# Mutating a nanobody against a Eubacteriales N-acetyltransferase

The target, an N-acetyltransferase from Eubacteriales: MKDIIYKNVPIITKRLCIKKITADELILIREETKYEEFYKMTCRPIFKMDKNELEEFYKNMIQKENTVIFSITRIEDGALIGKVSFNDYNPRNNSMELGYYIIPRYRKNGYMSEALTNLFNVLFGIIRINKIYAQTASFNAQSIGLLKKMNFKKDAILRDHHELDGKLYDEYIFSVLYKEWECFKS

The starting nanobody, numbered sequentially along its chain: QVQLQESGGGLVQPGGSLRLSCAASGYTSGGYFDNWVRQAPGEGREWVSGISSKKGHTYYADSVKGRFTIARDNVKNTLYLLMDSLKSDDTAVYYCARAVASTTSTGGKLYWGQGTQVTVSS

Folding the sequences together gives this model.
Amino acid sequence: MKDIIYKNVPIITKRLCIKKITADELILIREETKYEEFYKMTCRPIFKMDKNELEEFYKNMIQKENTVIFSITRIEDGALIGKVSFNDYNPRNNSMELGYYIIPRYRKNGYMSEALTNLFNVLFGIIRINKIYAQTASFNAQSIGLLKKMNFKKDAILRDHHELDGKLYDEYIFSVLYKEWECFKS
Amino acid sequence: QVQLQESGGGLVQPGGSLRLSCAASGYTSGGYFDNWVRQAPGEGREWVSGISSKKGHTYYADSVKGRFTIARDNVKNTLYLLMDSLKSDDTAVYYCARAVASTTSTGGKLYWGQGTQVTVSS
């Protein structure tokens, strides 16, 4: 699965080059992310790591057998825009979880929808995966907007699943199915 | 239209060095992203390194970082890959590829060279 997916890189879109991510790129994205934003984007404990610990952590993440991670680079100037991951591949259900991140100064340019459209052509069109799903906090309007733009449907509400500043919020699960993607002409 | 031609491949001993060249003919307006991609016998393609045309940002796969150096000579319109500390795992056909953004379509263009063989003995 993982090797077959990666043999399709580099993927070229109108403005973007999508390729296998490196540990250095993950470190750079982490360094470009303010603590407040990182804190809002995860409900997991945040641990401090020095640069060597972080590098080893990311190398291990990249090597996980059920996970593929792509870097998104702008062709015009080579800028690192962000990343897209497909995690927790389940070979029985033929399903994966989507994660993504855009560095803030590159947001609102349609880059992530452009990247996901082309990545879905590989995952649905070539690999023939059955389902892609994503989780996002109920307060994350930008993520919800993107998932709706990409024709994801809300499958579930996980009540009081995401803590932020002492308050509990719902988490949403959005999904898109192969048969729904197939109805798109892209 | 861009045409790409690799050269500089050959047989080299482990620990040796080699310089690959990729001559580009034709002009690309605007920014582009040049790449080295390799394919070992019986395996899929592996992206190796990339460099942007405008700012010269360089990227390296973890498998080659610290051993390989990508460079470009704008006067000669030539892309290079300087390979040091070569290992048997580096044996592959090496391709250069140029990614060009599209202003008029939904997809960019990726131009490929024909490849040059690099063999690291045992």
């Amino acid at each position: 699965m993982k090797d077959i997916i990666y043999k399709n890189v580099p993927i070229i879109t109108k403005r973007l080059c999508i390729k296998k991510i490196t540990a250095d790129e993950l470190i750079l994205i982490r360094e470009e992310t303010k603590y407040e934003e990182f804190y809002k984007m995860t409900c997991r404990p945040i641990f401090k790591m020095d640069k060597n610990e972080l590098e080893e952590f990311y190398k291990n993440m990249i090597q996980k057998e059920n996970t593929v991670i792509f870097s998104i680079t702008r062709i015009e100037d080579g800028a690192l825009i962000g990343k897209v991951s497909f995690n927790d591949y389940n070979p029985r259900n033929n399903s994966m979880e989507l994660g993504y991140y855009i560095i803030p100064r590159y947001r609102k340019n349609g880059y992530m929808s452009e990247a996901l459209t082309n990545l879905f052509n590989v995952l649905f069109g070539i690999i023939r995966i059955n389902k892609i799903y994503a989780q996002t906090a109920s307060f994350n309007a930008q993520s919800i907007g993107l998932l709706k733009k990409m024709n994801f449907k809300k499958d579930a509400i996980l009540r009081d699943h995401h803590e932020l500043d002492g308050k509990l919020y719902d988490e949403y699960i959005f999904s898109v199915l192969y048969k729904e993607w197939e109805c798109f002409k892209s | 239209q861009v045409q790409l031609q690799e050269s500089g491949g050959g047989l080299v001993q482990p620990g040796g060095s080699l310089r690959l060249s990729c001559a580009a003919s034709g002009y690309t307006s605007g920014g582009y992203f040049d790449n080295w991609v390799r394919q070992a016998p019986g395996e899929g393609r592996e992206w190796v390194s990339g460099i942007s045309s405008k700012k010269g940002h360089t990227y390296y796969a973890d498998s080659v970082k610290g051993r390989f150096t990508i460079a470009r000579d704008n006067v000669k319109n030539t892309l290079y890959l300087l390979m040091d500390s070569l290992k048997s795992d580096d044996t592959a056909v090496y391709y250069c590829a140029r990614a060009v953004a599209s202003t008029t379509s939904t997809g960019g263009k990726l131009y490929w060279g024909q490849g040059t063989q690099v063999t690291v003995s045992s």

Every structure and outcome here is a computational prediction, not a measurement.

## H57→Y, V100→F and G108→S

If we introduce H57→Y, V100→F and G108→S, should we expect the binder to improve?

Result: No, expect a large decline. Originally, H57 in CDR2 grazes the target's D77–A79 loop, while in CDR3, V100 brushes target I75 and G108 forms a backbone hydrogen bond with target T13. The variant has no reliable modelled pose, and no single mutation can be blamed. The starting design remains the current lead.

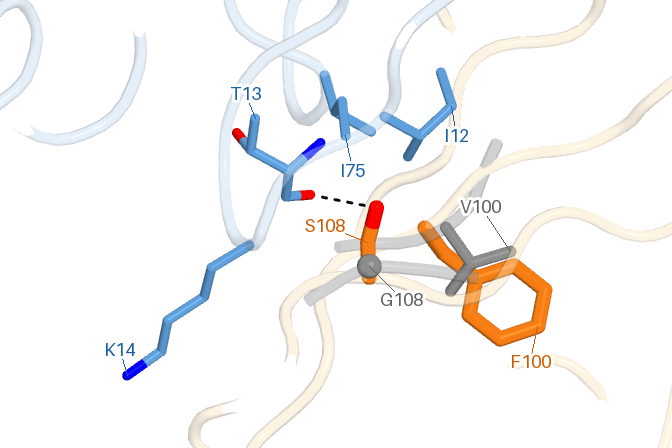
G108→S and V100→F near target I12, T13, K14 and I75, with old side chains gray, new ones orange and target residues blue. Dashes in these pictures mark polar contacts in a single prediction; some don't hold up in repeat predictions, and the text doesn't count them.

## G31→Y

Is the G31→Y variant an improvement over the current lead?

Result: No, it is predicted to be a large step backward. G31, in CDR1, lightly touches target I75 and E76. With tyrosine there, the binder cannot be placed with confidence, perhaps because the site lacks room for a ring or needs glycine's flexibility.

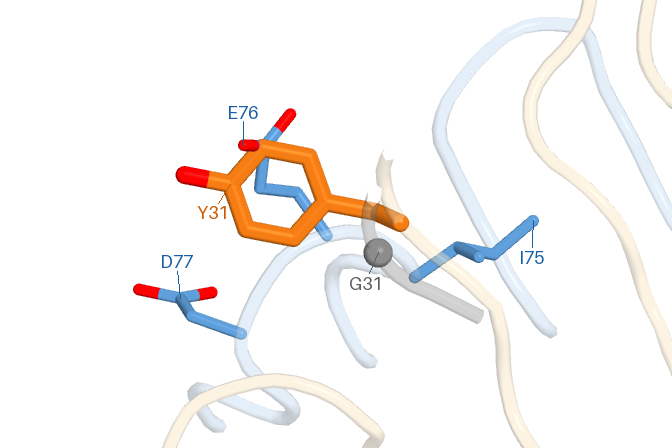
G31→Y overlaid on the earlier design's pose, beside target I75, E76 and D77.

## A99→M

Is the A99→M variant a stronger binder than the current lead?

Result: No, it is predicted to be weaker. In CDR3, A99 rests its methyl group against target I12 and I75, whereas the variant finds no dependable pose. Methionine is also hydrophobic, so its length is the likelier problem.

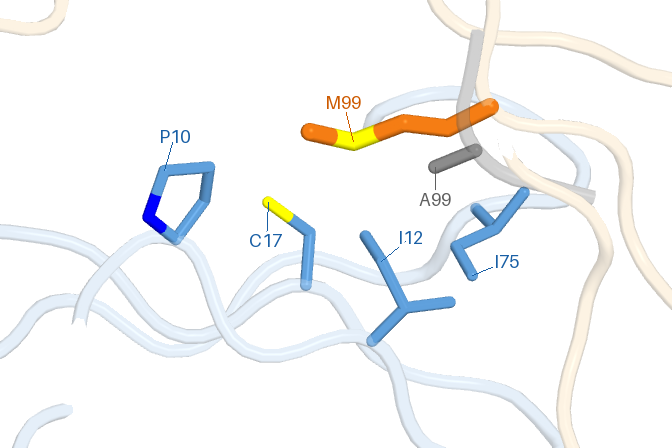
A99→M among target P10, I12, C17 and I75.

## H57→K

If we introduce H57→K, should we expect the binder to improve?

Result: Yes, a large improvement is expected. Like histidine, lysine at this CDR2 position only skims target D77, G78 and A79, though it also reaches L80. Such light contacts hardly explain the gain. A flexible, positive side chain may suit the acidic surroundings of target D77, although no salt bridge appears. This variant becomes the current lead.

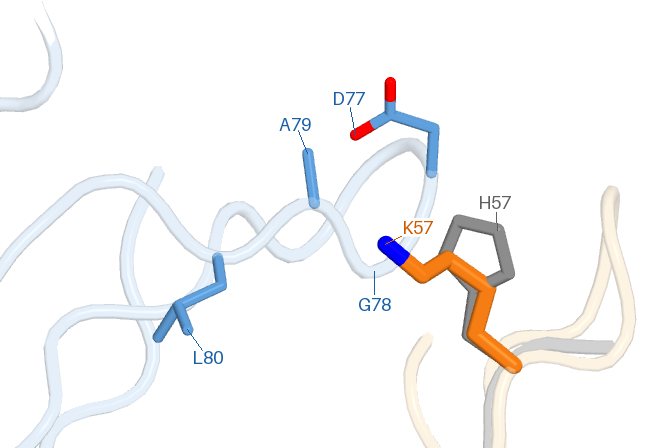
H57→K beside target D77, G78, A79 and L80.

## K55→G, G107→Y and K109→T

Is the variant with K55→G, G107→Y and K109→T an improvement over the current lead?

Result: Yes, an improvement is predicted. In CDR2, position 55 gives up a faint contact with target D77. In CDR3, Y107 keeps glycine's light contacts with target T13 and K14 and extends to I12, N118 and N121, while T109 grazes target I12 as lysine does.

Elsewhere, binder T106 gains a backbone hydrogen bond with target K14, and binder Y59 loses its packing against target T73. The credit cannot be divided, and all three mutations carry forward.

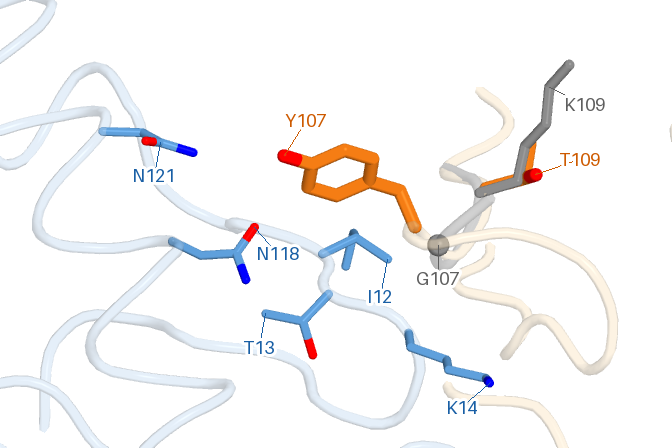
G107→Y and K109→T near target I12, T13, K14, N118 and N121.

## G108→A

Is the G108→A variant a stronger binder than the current lead?

Result: No, it is predicted to be much weaker. Alanine keeps the backbone hydrogen bond with target T13 and even adds contact with K14. However, binder A99 no longer rests against target I12, and binder G31 loses a backbone hydrogen bond to target E76. One extra methyl group may be enough to shift how the loops sit, so a local contact gained need not help the whole interface.

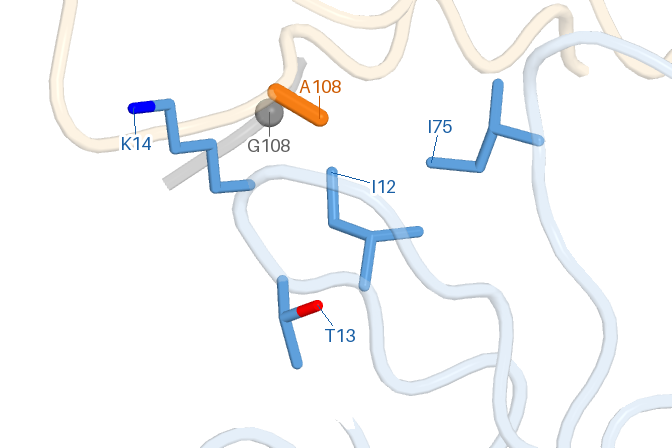
G108→A near target I12, T13, K14 and I75.

## K57→E, V100→W and T109→Y

If we introduce K57→E, V100→W and T109→Y, should we expect the binder to improve?

Result: No, expect a steep decline. In the current lead, K57 lies against target G78, while V100 and T109 brush target I75 and I12, respectively. The variant has no trustworthy pose. A negative charge near target D77 could be repelled, and two large rings could crowd CDR3, but these effects cannot be separated.

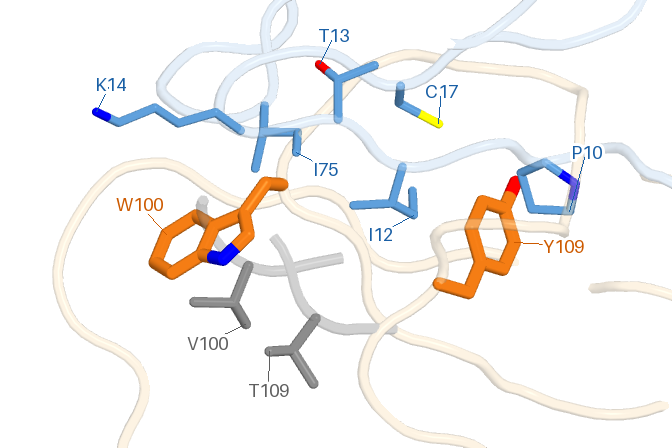
V100→W and T109→Y overlaid on the earlier design's pose, near target P10, I12, C17 and I75.

## G31→H and G108→Q

Is the variant with G31→H and G108→Q an improvement over the current lead?

Result: No, the prediction is a large step backward. Both glycines hydrogen-bond through their backbones, G31 to target E76 and G108 to target T13, and no convincing pose survives their replacement. This fits the single mutations at each site, which suggest that both tolerate side chains poorly.

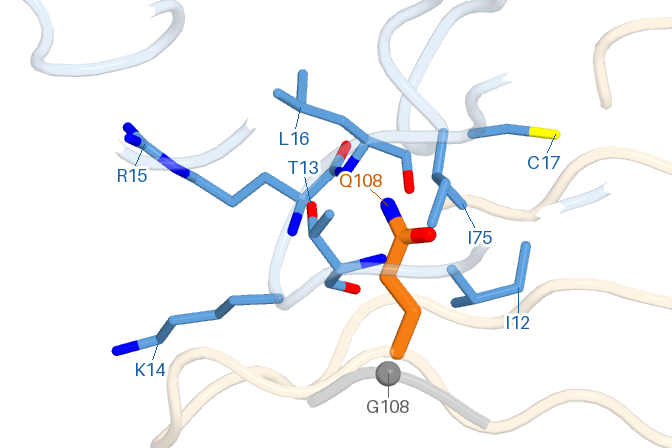
G108→Q overlaid on the earlier design's pose, beside target I12 through C17 and I75.

## K54→N and Y107→Q

Is the variant with K54→N and Y107→Q a stronger binder than the current lead?

Result: Yes, it is predicted to be stronger. Q107 replaces tyrosine's glancing contacts with a hydrogen bond to target N118, a natural partner for a polar amide. In CDR2, N54 gives up lysine's salt bridge with target E76 and makes no lasting contact.

Binder K57 also settles against target A79, while binder G31 loses its bond to target E76. Neither link to E76 therefore seems essential, though either mutation could be behind the gain. Both join the current lead.

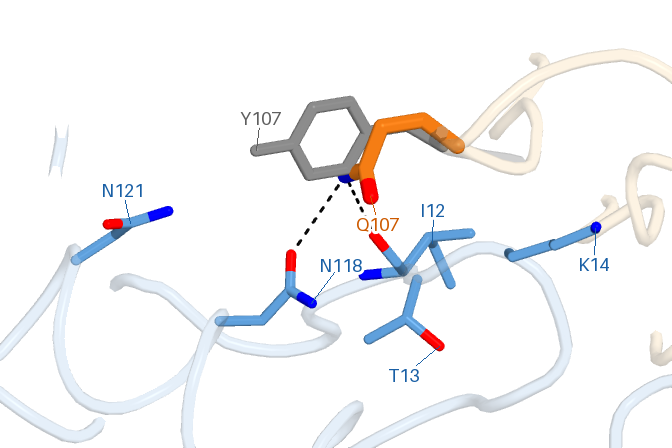
Y107→Q near target I12, T13, K14, N118 and N121.

## Q107→Y and G108→A

If we introduce Q107→Y and G108→A, should we expect the binder to improve?

Result: No, expect a large decline. The current lead hydrogen-bonds to target N118 through Q107 and to target T13 through G108, but the variant cannot be placed reliably. Alanine is the main suspect, since it is damaging alone, whereas Y107 is tolerated in an earlier lead.

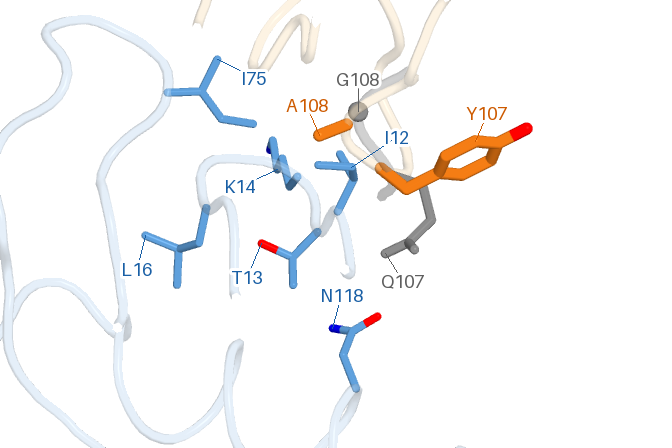
Q107→Y and G108→A overlaid on the earlier design's pose, near target I12, T13, K14 and N118.

## Y59→F and A101→K

Is the variant with Y59→F and A101→K an improvement over the current lead?

Result: No, it is a predicted step backward. In CDR2, F59 still leans on target E25 but, lacking the hydroxyl, loses tyrosine's hydrogen bond to the backbone of target G78. In CDR3, K101 keeps alanine's contact with target I75 and adds a salt bridge with E76. The lost hydrogen bond may outweigh the new charge pair, or lysine may itself fit poorly.

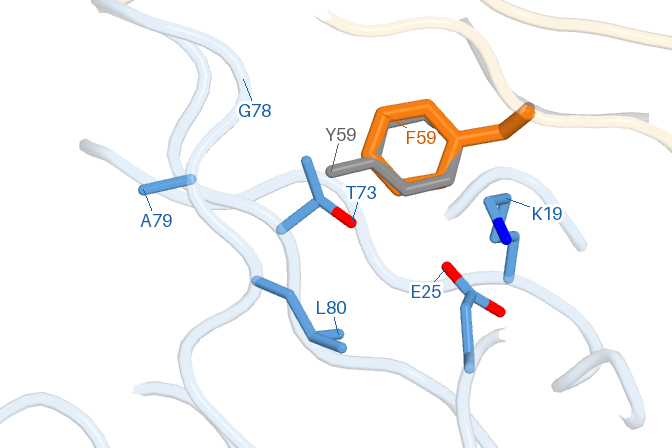
Y59→F among target K19, E25, T73, G78, A79 and L80.

## T109→M

Is the T109→M variant a stronger binder than the current lead?

Result: No, it is expected to be much weaker. T109 only grazes target I12, yet methionine leaves the binder without a dependable pose. The contacts do not explain this, and neither does length alone, since earlier leads carry lysine here.

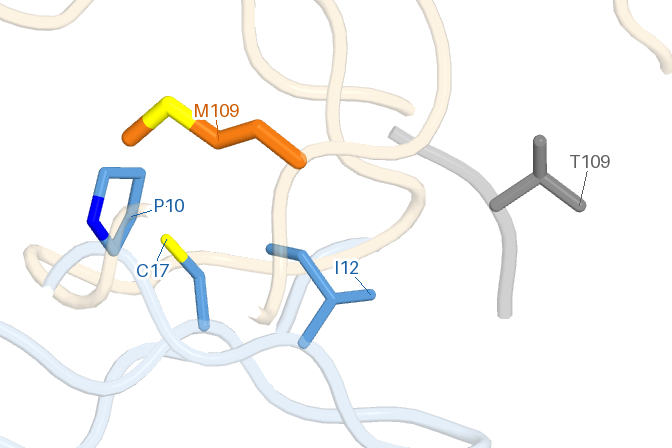
T109→M overlaid on the earlier design's pose, beside target P10, I12 and C17.

## S102→N, Q107→Y and G108→A

If we introduce S102→N, Q107→Y and G108→A, should we expect the binder to improve?

Result: No, expect a sharp decline. In the current lead, these CDR3 residues hydrogen-bond to target K14, N118 and T13, respectively, and the variant has no clear placement. G108→A could account for the decline, so we learn little about S102→N itself.

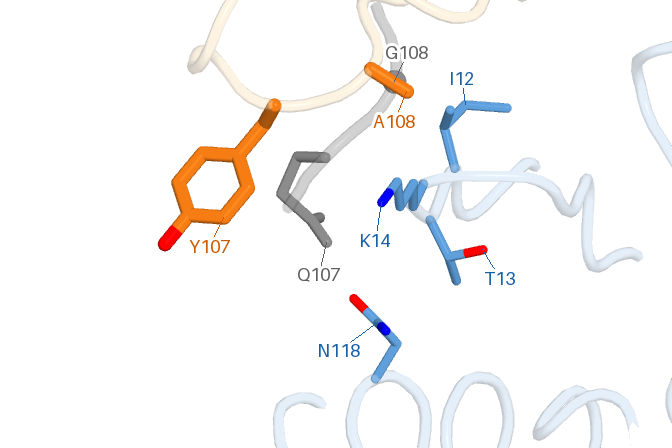
Q107→Y and G108→A overlaid on the earlier design's pose, beside target I12, T13, K14 and N118.

## F33→M and K57→Y

Is the variant with F33→M and K57→Y an improvement over the current lead?

Result: No, a step backward is predicted. In CDR1, F33 covers target T73, I75 and G78, while methionine keeps only the latter two. Y57 adds target D77 to lysine's contacts with G78 and A79, and binder Y59 picks up target T73. The added packing apparently cannot make up for losing the ring at 33, the charge at 57, or both.

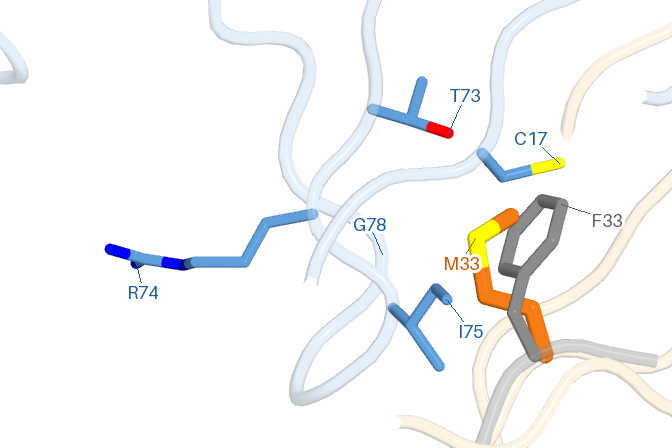
F33→M among target C17, T73, R74, I75 and G78.

## Y32→R

Is the Y32→R variant a stronger binder than the current lead?

Result: No, it is predicted to be about equivalent. Either residue at this CDR1 position only brushes target I75 and E76, suggesting a peripheral role. Binder W112 gains contact with target P10 to no clear benefit, and the mutation is not kept.

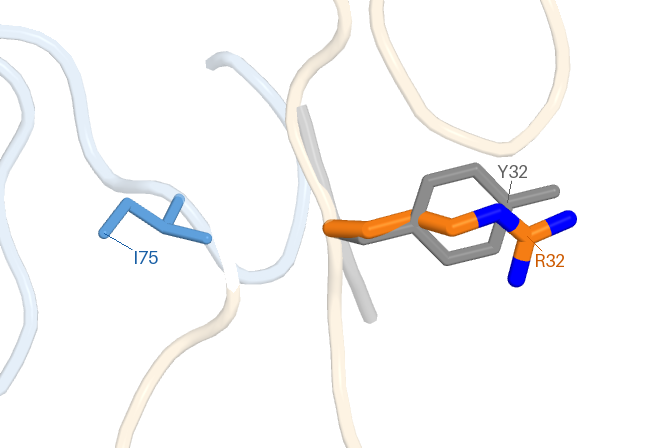
Y32→R beside target I75.

## What this target wants from a binder

The best design overall is predicted to bind far better than the start: QVQLQESGGGLVQPGGSLRLSCAASGYTSGGYFDNWVRQAPGEGREWVSGISSNGGKTYYADSVKGRFTIARDNVKNTLYLLMDSLKSDDTAVYYCARAVASTTSTQGTLYWGQGTQVTVSS

It carries K54→N, K55→G, H57→K, G107→Q and K109→T.

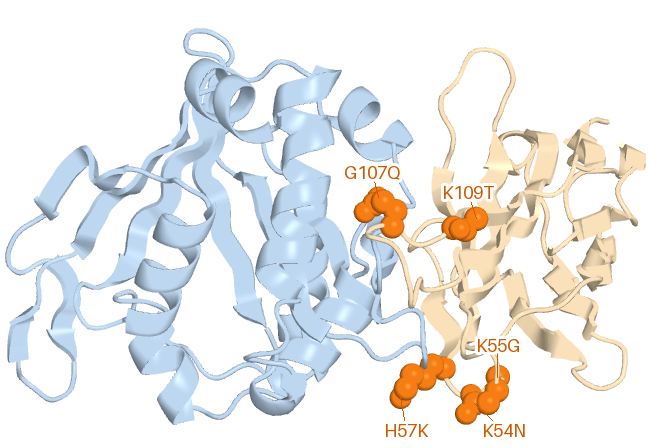
The final complex, with the target pale blue, the binder pale orange and side chains that differ from the start as orange spheres.

The predictions favor close hydrophobic packing around target I12 and I75, supplied by the binder's small A99 and A101, its L110 and its aromatic F33. Alongside, binder S102 and G108 bond backbone to backbone with target K14 and T13, and polar Q107 reaches target N118.

At the target's D77–A79 loop, they favor lysine at binder position 57, the clearest single gain, and probably tyrosine at 59 for its hydrogen bond to target G78. The framework contacts, untested by mutation, pair binder W47 with target K19, binder D62 with target T22 and A23, and binder K65 with target D24 in a salt bridge.

The predictions disfavor replacing binder G108, even with alanine, and putting a ring at 31 or methionine at 99 or 109. Losing the positive charge at 57 also looks unfavorable, though it occurs only alongside other mutations. Salt bridges to target E76 appear dispensable, and preserving the fit of the binder's loops seems to matter more than adding contacts.